# Substitutions at the interface of a nanobody and a cupin domain

The target is a cupin type-2 domain-containing protein from Pseudomonadota.

Target sequence: MALPHAQSGEVASVRPLGAQLAGATTSAILKAGQLEVMRVVLPAGKAMREHQTQGEATVQCLEGAVEFHAGESVQLMQPGDFVHLAPRSPHALKAVKDSSVLLTICLVPG

Starting nanobody, numbered sequentially along the chain: EVQVVESGGGLVQPGGSLRLSCAASGFTFAIDLKGLGWYRQAPGNQHERVAIILADGTTYYPDSVKGRFTISRDNAKNTGYLQMNSLKSEDTAVYYCAAFIRGLRPESYWGQGTQVTVSS

Folding the sequences together gives this model.
């Protein structure tokens, strides 16, 4: 069951889920006119397979450890690490340990 | 100049063992290392992570190698290791060491690879 999206001006927490991470699933935090924000949950060894977004995006590691793959490049994201993605940039995430990341996507008209 | 160099590959029969080494220079494991990983690539495939050790000592192995492979590091020697036991033909690949280094751009440094061949 999905949680309600945050409304304009409503405070939402993106703190680490901690002990609750093991039972958590990916959830949307908000989808507005120009932005979509999601907490992506990746259990150890699981991946968000290669994809891309039409607009710019950011990924912030909230907890755990995640490999960020772009082309042949691999970078290790730890809590607090942040990466920006230009429009239509192919990328993948591969969790080292139970992790969650904050994904923010710029929604652009076609 | 930051470098990592793998060694220890070779030809081995199924069930055998090998120990790979990853010698690092130009940075200090104890101070600078975010993580050290071993990745392998067989022809026609993408890189597969087979082990990683994080700065805090946390390790991860995929199910394909769990219980057979062990990653470790010796900070005094600035060297990482992959002990591979009970080798199978499916483990045949070029094995790469990657170091992820805090505060550098780029942060990842890869060796040239060492061939492991498990012949049945």
């Amino acid at each position: 069951m999905a949680l309600p999206h945050a409304q304009s001006g409503e405070v939402a927490s993106v703190r680490p889920l901690g002990a609750q991470l093991a039972g958590a699933t990916t959830s949307a935090i908000l989808k507005a006119g120009q932005l979509e924000v999601m907490r992506v949950v990746l259990p150890a060894g699981k991946a968000m397979r290669e994809h891309q977004t039409q607009g710019e995006a950011t990924v912030q590691c909230l907890e755990g450890a995640v490999e960020f793959h772009a082309g042949e490049s691999v970078q290790l994201m730890q809590p607090g690490d942040f990466v920006h993605l230009a429009p239509r940039s192919p990328h993948a995430l591969k969790a080292v340990k139970d992790s969650s990341v904050l994904l923010t996507i710029c929604l652009v008209p076609g | 100049e930051v470098q990592v160099v793998e060694s220890g590959g070779g030809l081995v029969q199924p069930g055998g063992s090998l120990r790979l080494s990853c010698a690092a220079s130009g940075f200090t494991f104890a101070i600078d290392l975010k993580g050290l990983g071993w990745y392998r690539q067989a022809p026609g495939n993408q890189h597969e992570r087979v082990a990683i050790i994080l700065a805090d000592g946390t390790t991860y192995y995929p199910d394909s190698v769990k219980g057979r492979f062990t990653i470790s590091r010796d900070n005094a020697k600035n060297t990482g290791y992959l002990q591979m036991n009970s080798l199978k033909s499916e483990d045949t690949a070029v094995y790469y060491c990657a170091a992820f280094i805090r505060g550098l751009r780029p942060e990842s440094y890869w060796g040239q690879g060492t061939q492991v061949t498990v012949s049945s």

All structures here are computed, so every effect on binding is a prediction rather than a measurement.

## The binder loops around target L76 and V96

The first variant carries K34N/F100H. In the binder's CDR1, K34 hydrogen-bonds to the backbone of target L76, rests against L76 and Q78, and forms a salt bridge with D81. In CDR3, F100 covers target V74, Q75 and L76. With K34N/F100H, the binder is predicted to be about on par with the starting design, which remains the incumbent, or best design so far. N34 touches and hydrogen-bonds to target Q78, while H100 lies against target L76. The new hydrogen bond may offset some of the lost contacts, though the two substitutions cannot be judged separately.

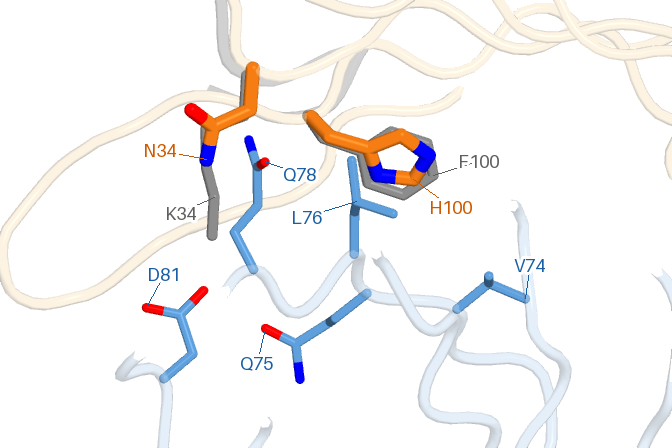
K34N/F100H beside target V74, Q75, L76, Q78 and D81, with old side chains in gray, new ones in orange and target residues in blue. Here and below, any dashes link polar atoms that lie close in one sampled model; only those that persist from model to model count as bonds in the text.

Y60F removes the hydroxyl from a CDR2 tyrosine that leans on target G45 and V96. In predicted binding, the variant is essentially unchanged, and the incumbent stays. F60 still meets G45 but no longer packs against V96, which suggests that neither the hydroxyl nor that contact contributes much.

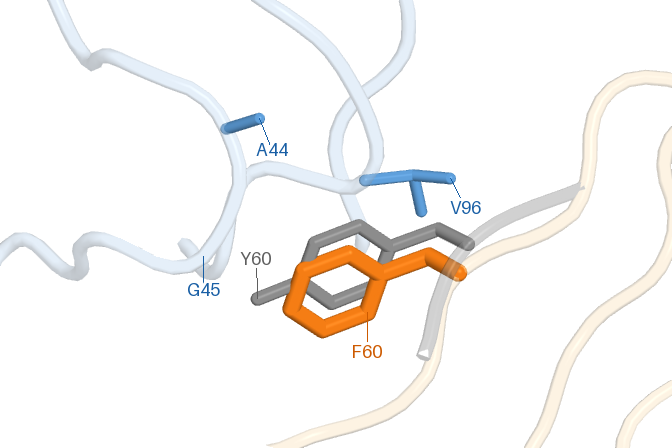
Y60F with target A44, G45 and V96.

K34E/F100L reverses the charge of the binder lysine paired with target D81 and replaces the ring over target V74, Q75 and L76 with a branched chain. The expected effect is much weaker binding. The variant cannot be placed reliably on the target, so its contacts are unknown. Repulsion from D81 is plausible, but the leucine could also account for the loss.

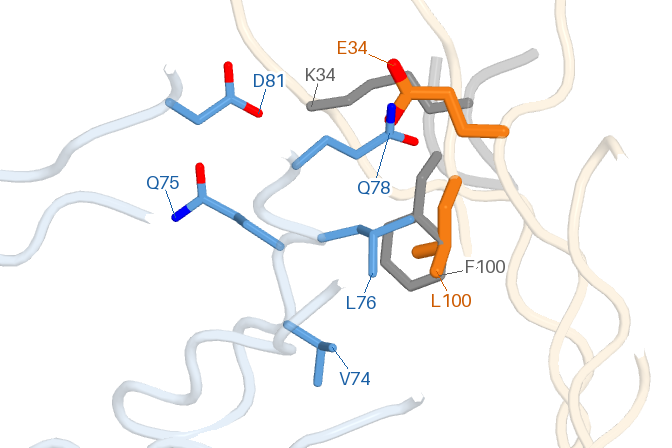
K34E/F100L with target V74, Q75, L76, Q78 and D81.

G35S/D56S alters two binder residues that make only light contact: G35 in CDR1 grazes target L76, and D56 in CDR2 just reaches target K97. This variant is one to drop, as it is predicted to bind far worse. No dependable bound structure emerges. Serine may crowd a space that only glycine fits, or the loss of a negative charge near K97 may matter.

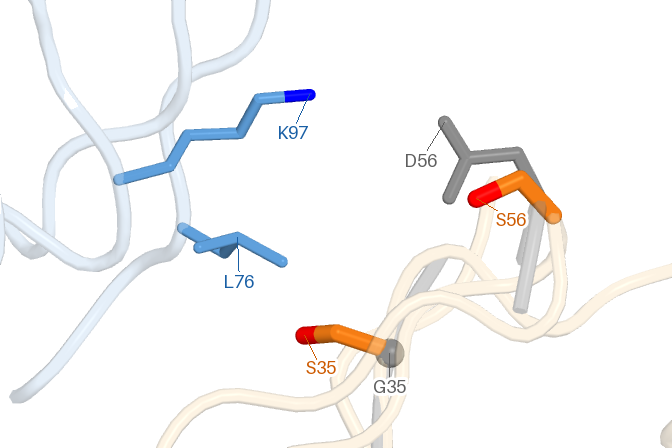
G35S/D56S laid onto the earlier design's pose, near target L76 and K97.

## CDR3 along the target strand

E107W/S108I puts bulky hydrophobic residues at neighboring CDR3 positions. Binder E107 lies against target Q75 and hydrogen-bonds to the backbone of L76, while binder S108 bonds to the backbone of target V74. The pair is predicted to be unfavorable for binding and is set aside. Its placement on the target is uncertain. Large nonpolar groups may fit poorly beside a strand whose backbone needs polar partners.

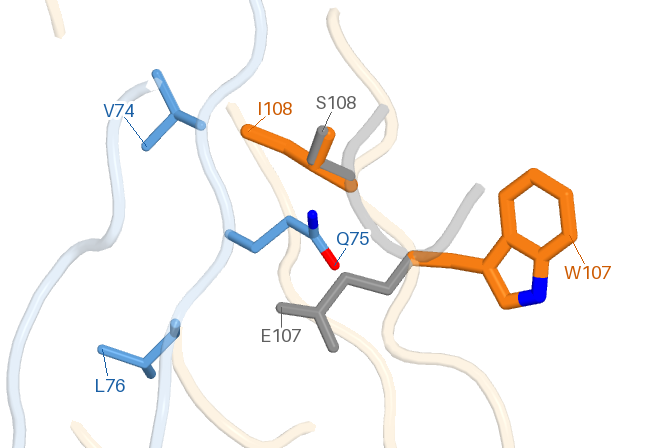
E107W/S108I with target V74, Q75 and L76.

G35R/F100D introduces charges at the binder glycine beside target L76 and at the phenylalanine spanning target V74 to L76. Judged against the incumbent, this variant's modelled hold is far looser. It has no well-defined binding mode. Burying either charge against a leucine would probably be costly, and arginine also needs far more room than glycine.

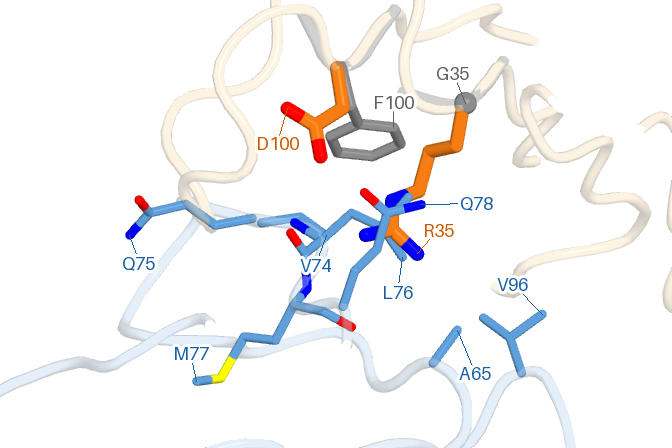
G35R/F100D laid onto the earlier design's pose, with target A65, V74 through Q78, and V96.

F100L now comes alone, changing only the binder ring that covers target V74, Q75 and L76. With this substitution, the nanobody is predicted to be a much poorer binder than the incumbent. No trustworthy complex results, and the leucine is evidently enough to cause a large loss without K34E. Since histidine is tolerated here alongside K34N, the position seems to need a flat ring more than hydrophobicity as such.

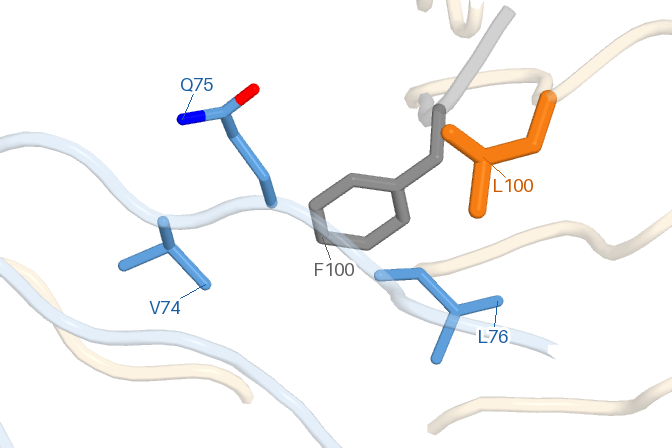
F100L with target V74, Q75 and L76.

## CDR2 and the surface near target V96

L54H/D56E changes the binder's CDR2, where L54 nestles against target L76 and V96 and D56 brushes target K97. In computed binding, the variant is severely impaired. Its contacts cannot be assigned with confidence. A polar histidine is probably a poor match for two aliphatic side chains, although the longer acid at position 56 may contribute.

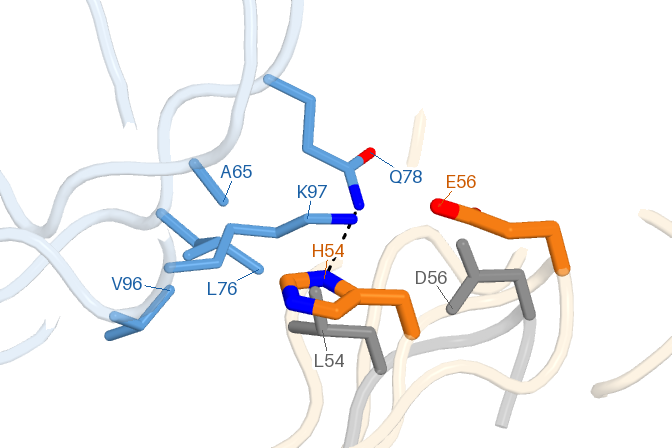
L54H/D56E with target A65, L76, Q78, V96 and K97.

G35E/Y60T puts an acid at the binder glycine next to target L76 and shortens the residue resting on target G45 and V96. The predicted effect is that binding gets far weaker. The nanobody finds no convincing position on the target. Serine, arginine and glutamate at position 35 all accompany large losses, which suggests a need for glycine, but each arrives with a second substitution.

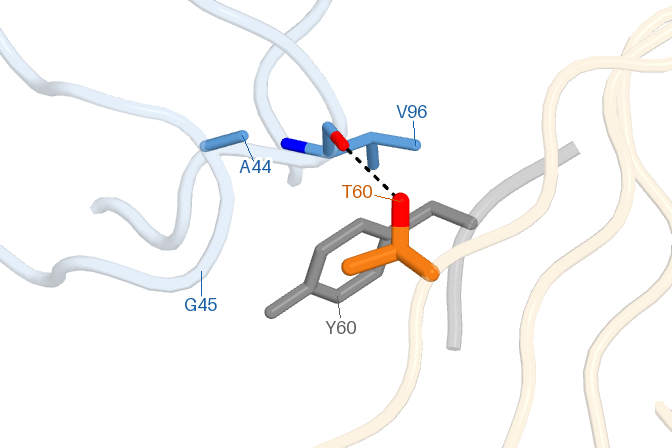
Y60T with target A44, G45 and V96.

L54H/S108N replaces the binder leucine that contacts target L76 and V96, along with the serine bonded to the backbone of target V74. The variant is dropped, with far worse binding expected. Again there is no reliable structure to inspect. Both variants containing H54 fare badly, so suspicion falls on the histidine, though that does not clear N108.

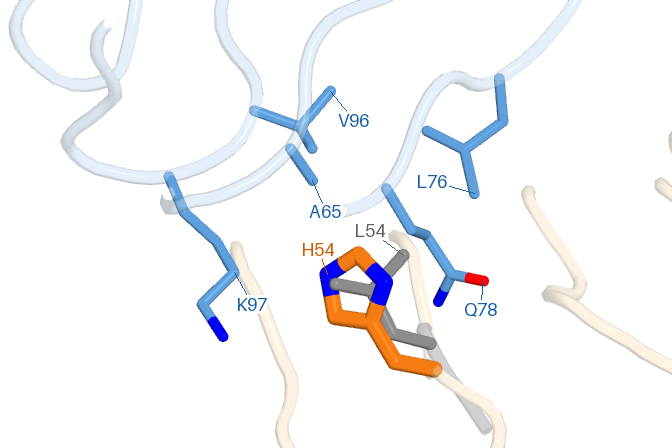
L54H with target A65, L76, Q78, V96 and K97.

Y60M/F100V exchanges two aromatic binder residues, one against target G45 and V96 and the other across target V74 to L76. The combination is computed to be strongly unfavorable, so the starting design is still the incumbent. How the variant would sit is unresolved. Given the result for F100L, losing the ring at position 100 could explain the outcome, and the effect of methionine remains unknown.

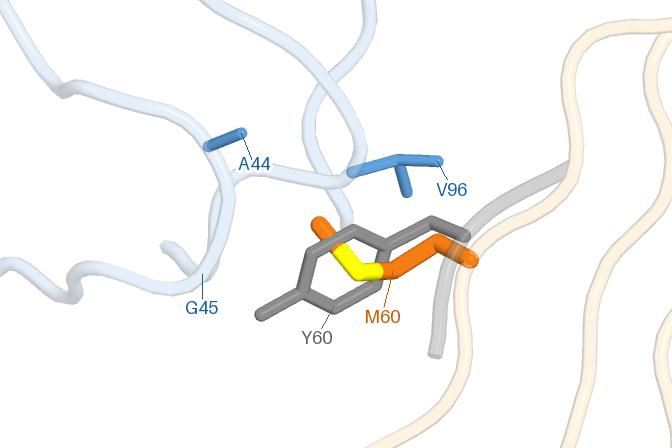
Y60M with target A44, G45 and V96.

## CDR3 near target Q75 and Q78

E107R reverses the charge of the CDR3 residue that lies against target Q75 and bonds to the backbone of L76. Compared with the incumbent, the variant has a firmer predicted hold, and it becomes the new incumbent. R107 only skims Q75 and loses the backbone bond, while binder S108 gains a hydrogen bond to Q75. The arginine's own contacts do not explain the gain. Its neighbor's new bond may help, as may removing an acid from a binder that faces target E67 and D81.

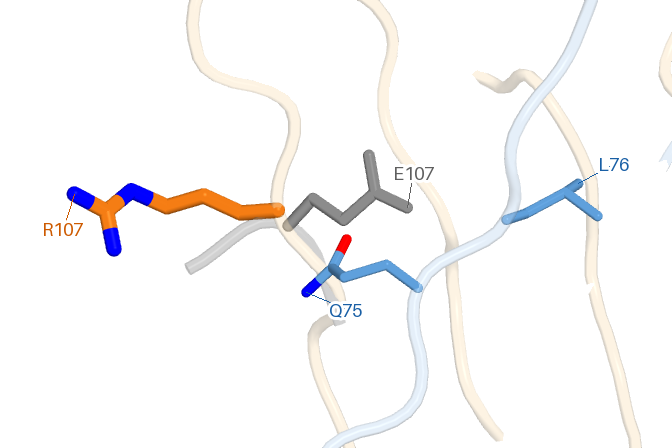
E107R with target Q75 and L76.

R102Q/R107K changes two CDR3 arginines: R102 has no lasting contact with the target, and R107 lightly touches target Q75. With these substitutions, the nanobody is predicted to be a better binder, and both are carried forward. Q102 hydrogen-bonds to target Q78, whereas K107 stays at the fringe of Q75. The new bond is the likeliest explanation, since glutamine amides can both donate and accept, but neither substitution is tested alone.

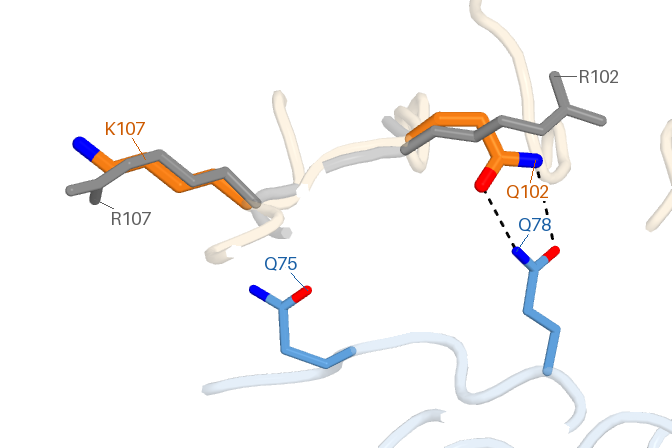
R102Q/R107K with target Q75 and Q78.

## Contacts with target V74, V96 and K97

Y60N/S108T replaces the binder tyrosine, which in the incumbent rests on target G45, and adds a methyl group to the serine bonded to the backbone of target V74. Predicted binding is improved, and this variant takes over as incumbent. N60 hydrogen-bonds to the backbone of target V96, T108 keeps the V74 bond, and binder framework residue Y39 now packs against V74. Trading a dispensable ring contact for a backbone bond may help, as may the closer fit around V74. The credit belongs to the pair.

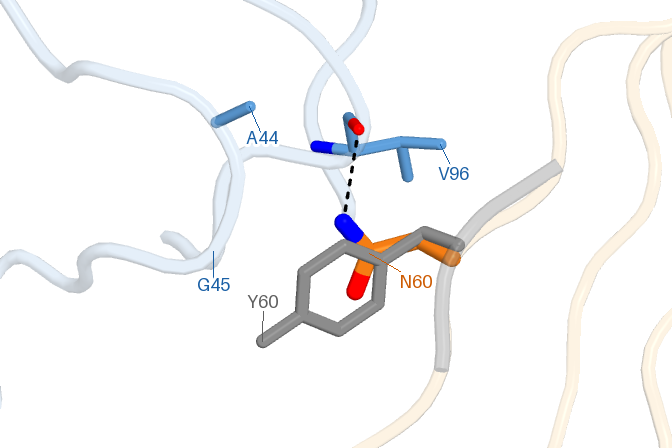
Y60N with target A44, G45 and V96.

L54F/D56R enlarges the binder leucine, now in contact with target L76, V96 and K97, and reverses the charge of binder D56, now in a salt bridge with K97. The expected effect is weaker binding, so the incumbent stands. F54 keeps the leucine's partners and adds target A65, but R56 makes no stable contact. Elsewhere, binder I52 shifts from target V96 to L76, binder K34 and R49 gain packing against L76 and V96 respectively, and Q102 loses its bond to target Q78. The added packing apparently fails to repay the lost polar interactions.

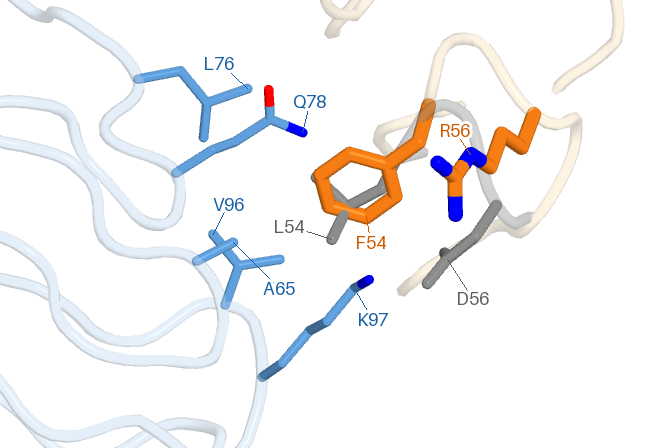
L54F/D56R with target A65, L76, Q78, V96 and K97.

N60F/T108S changes the binder residues that hydrogen-bond to the backbones of target V96 and V74, respectively. This variant is discarded, as it is predicted to bind worse. F60 leans on target G45 without the V96 bond. S108 retains the V74 bond, but binder Y39 no longer packs there. The result mirrors Y60N/S108T and supports the same reading, again without separating the positions.

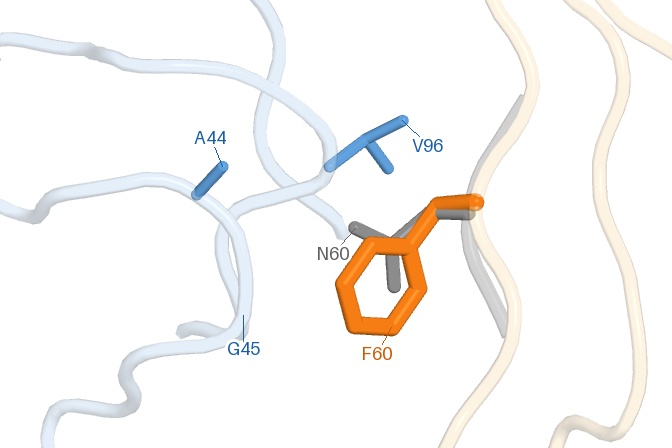
N60F with target A44, G45 and V96.

L54N puts a polar amide of similar size in place of the binder leucine that touches target L76, V96 and K97. The substitution is predicted to be highly unfavorable and is not kept. N54 contacts only K97, and although binder I52 picks up L76, N60 loses its bond to the V96 backbone. Together with the histidine variants, this suggests that position 54 must be nonpolar to seat CDR2 against the target.

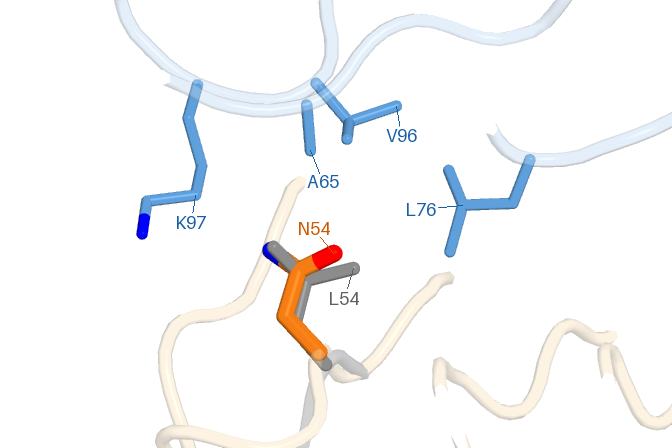
L54N with target A65, L76, V96 and K97.

D56W places a large, uncharged ring where the binder's aspartate pairs with target K97. Relative to the incumbent, the variant's computed hold is much looser, and D56 stays. W56 finds no steady partner on the target. Loss of the salt bridge is the simplest explanation, though bulk may add to the cost. The serine and arginine variants also remove this charge, while the glutamate variant keeps it but carries L54H.

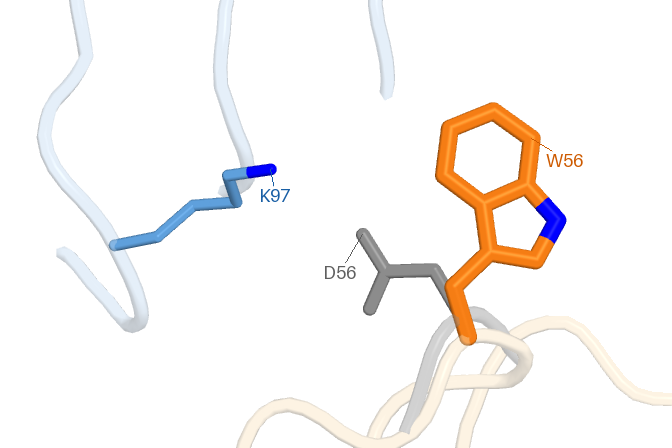
D56W with target K97.

## The whole interface

The best design overall is the incumbent established by Y60N/S108T. It differs from the start by Y60N/R102Q/E107K/S108T, is predicted to bind far better, and has a confidently modelled interface.

Final sequence: EVQVVESGGGLVQPGGSLRLSCAASGFTFAIDLKGLGWYRQAPGNQHERVAIILADGTTNYPDSVKGRFTISRDNAKNTGYLQMNSLKSEDTAVYYCAAFIQGLRPKTYWGQGTQVTVSS

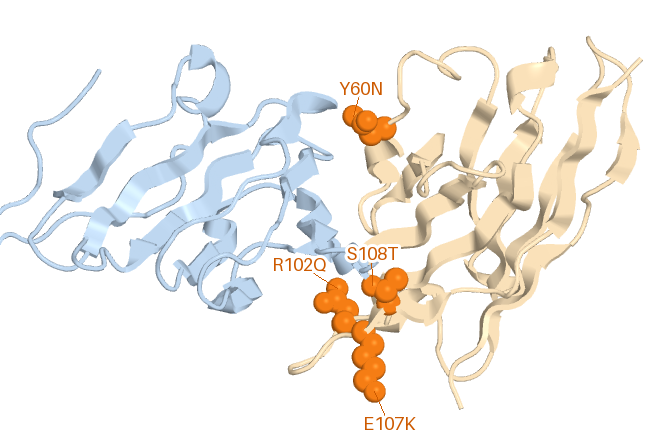
The whole final complex, with the target in pale blue, the binder in pale orange and side chains that differ from the start as orange spheres.

The predictions favor a binder that covers target V74, L76 and V96 with well-fitted nonpolar side chains. Binder position 100 appears to need a flat ring, and position 54 is best served by leucine among the residues tried. Binder I52, Y39 and W110 complete this packing in the model, although none is varied.

Around that center, the predictions favor polar residues with specific partners. Binder D56 pairs with target K97, and binder K34 with target D81, though that bridge can be given up in K34N/F100H. Binder Q102 bonds to target Q78, while the compact N60 and T108 bond to the target backbone at V96 and V74. Position 107 does better with a basic residue than with glutamate, despite making little contact. In the unvaried framework, Y39 and R49 engage target E67, and H47 bonds to target E72.

The clearest things to avoid in the binder, each predicted from a single substitution, are leucine at 100, a polar residue such as asparagine at 54, and tryptophan in place of the acid at 56. Paired substitutions also argue, less firmly, against replacing glycine at 35 or putting bulky hydrophobic residues at 107 and 108.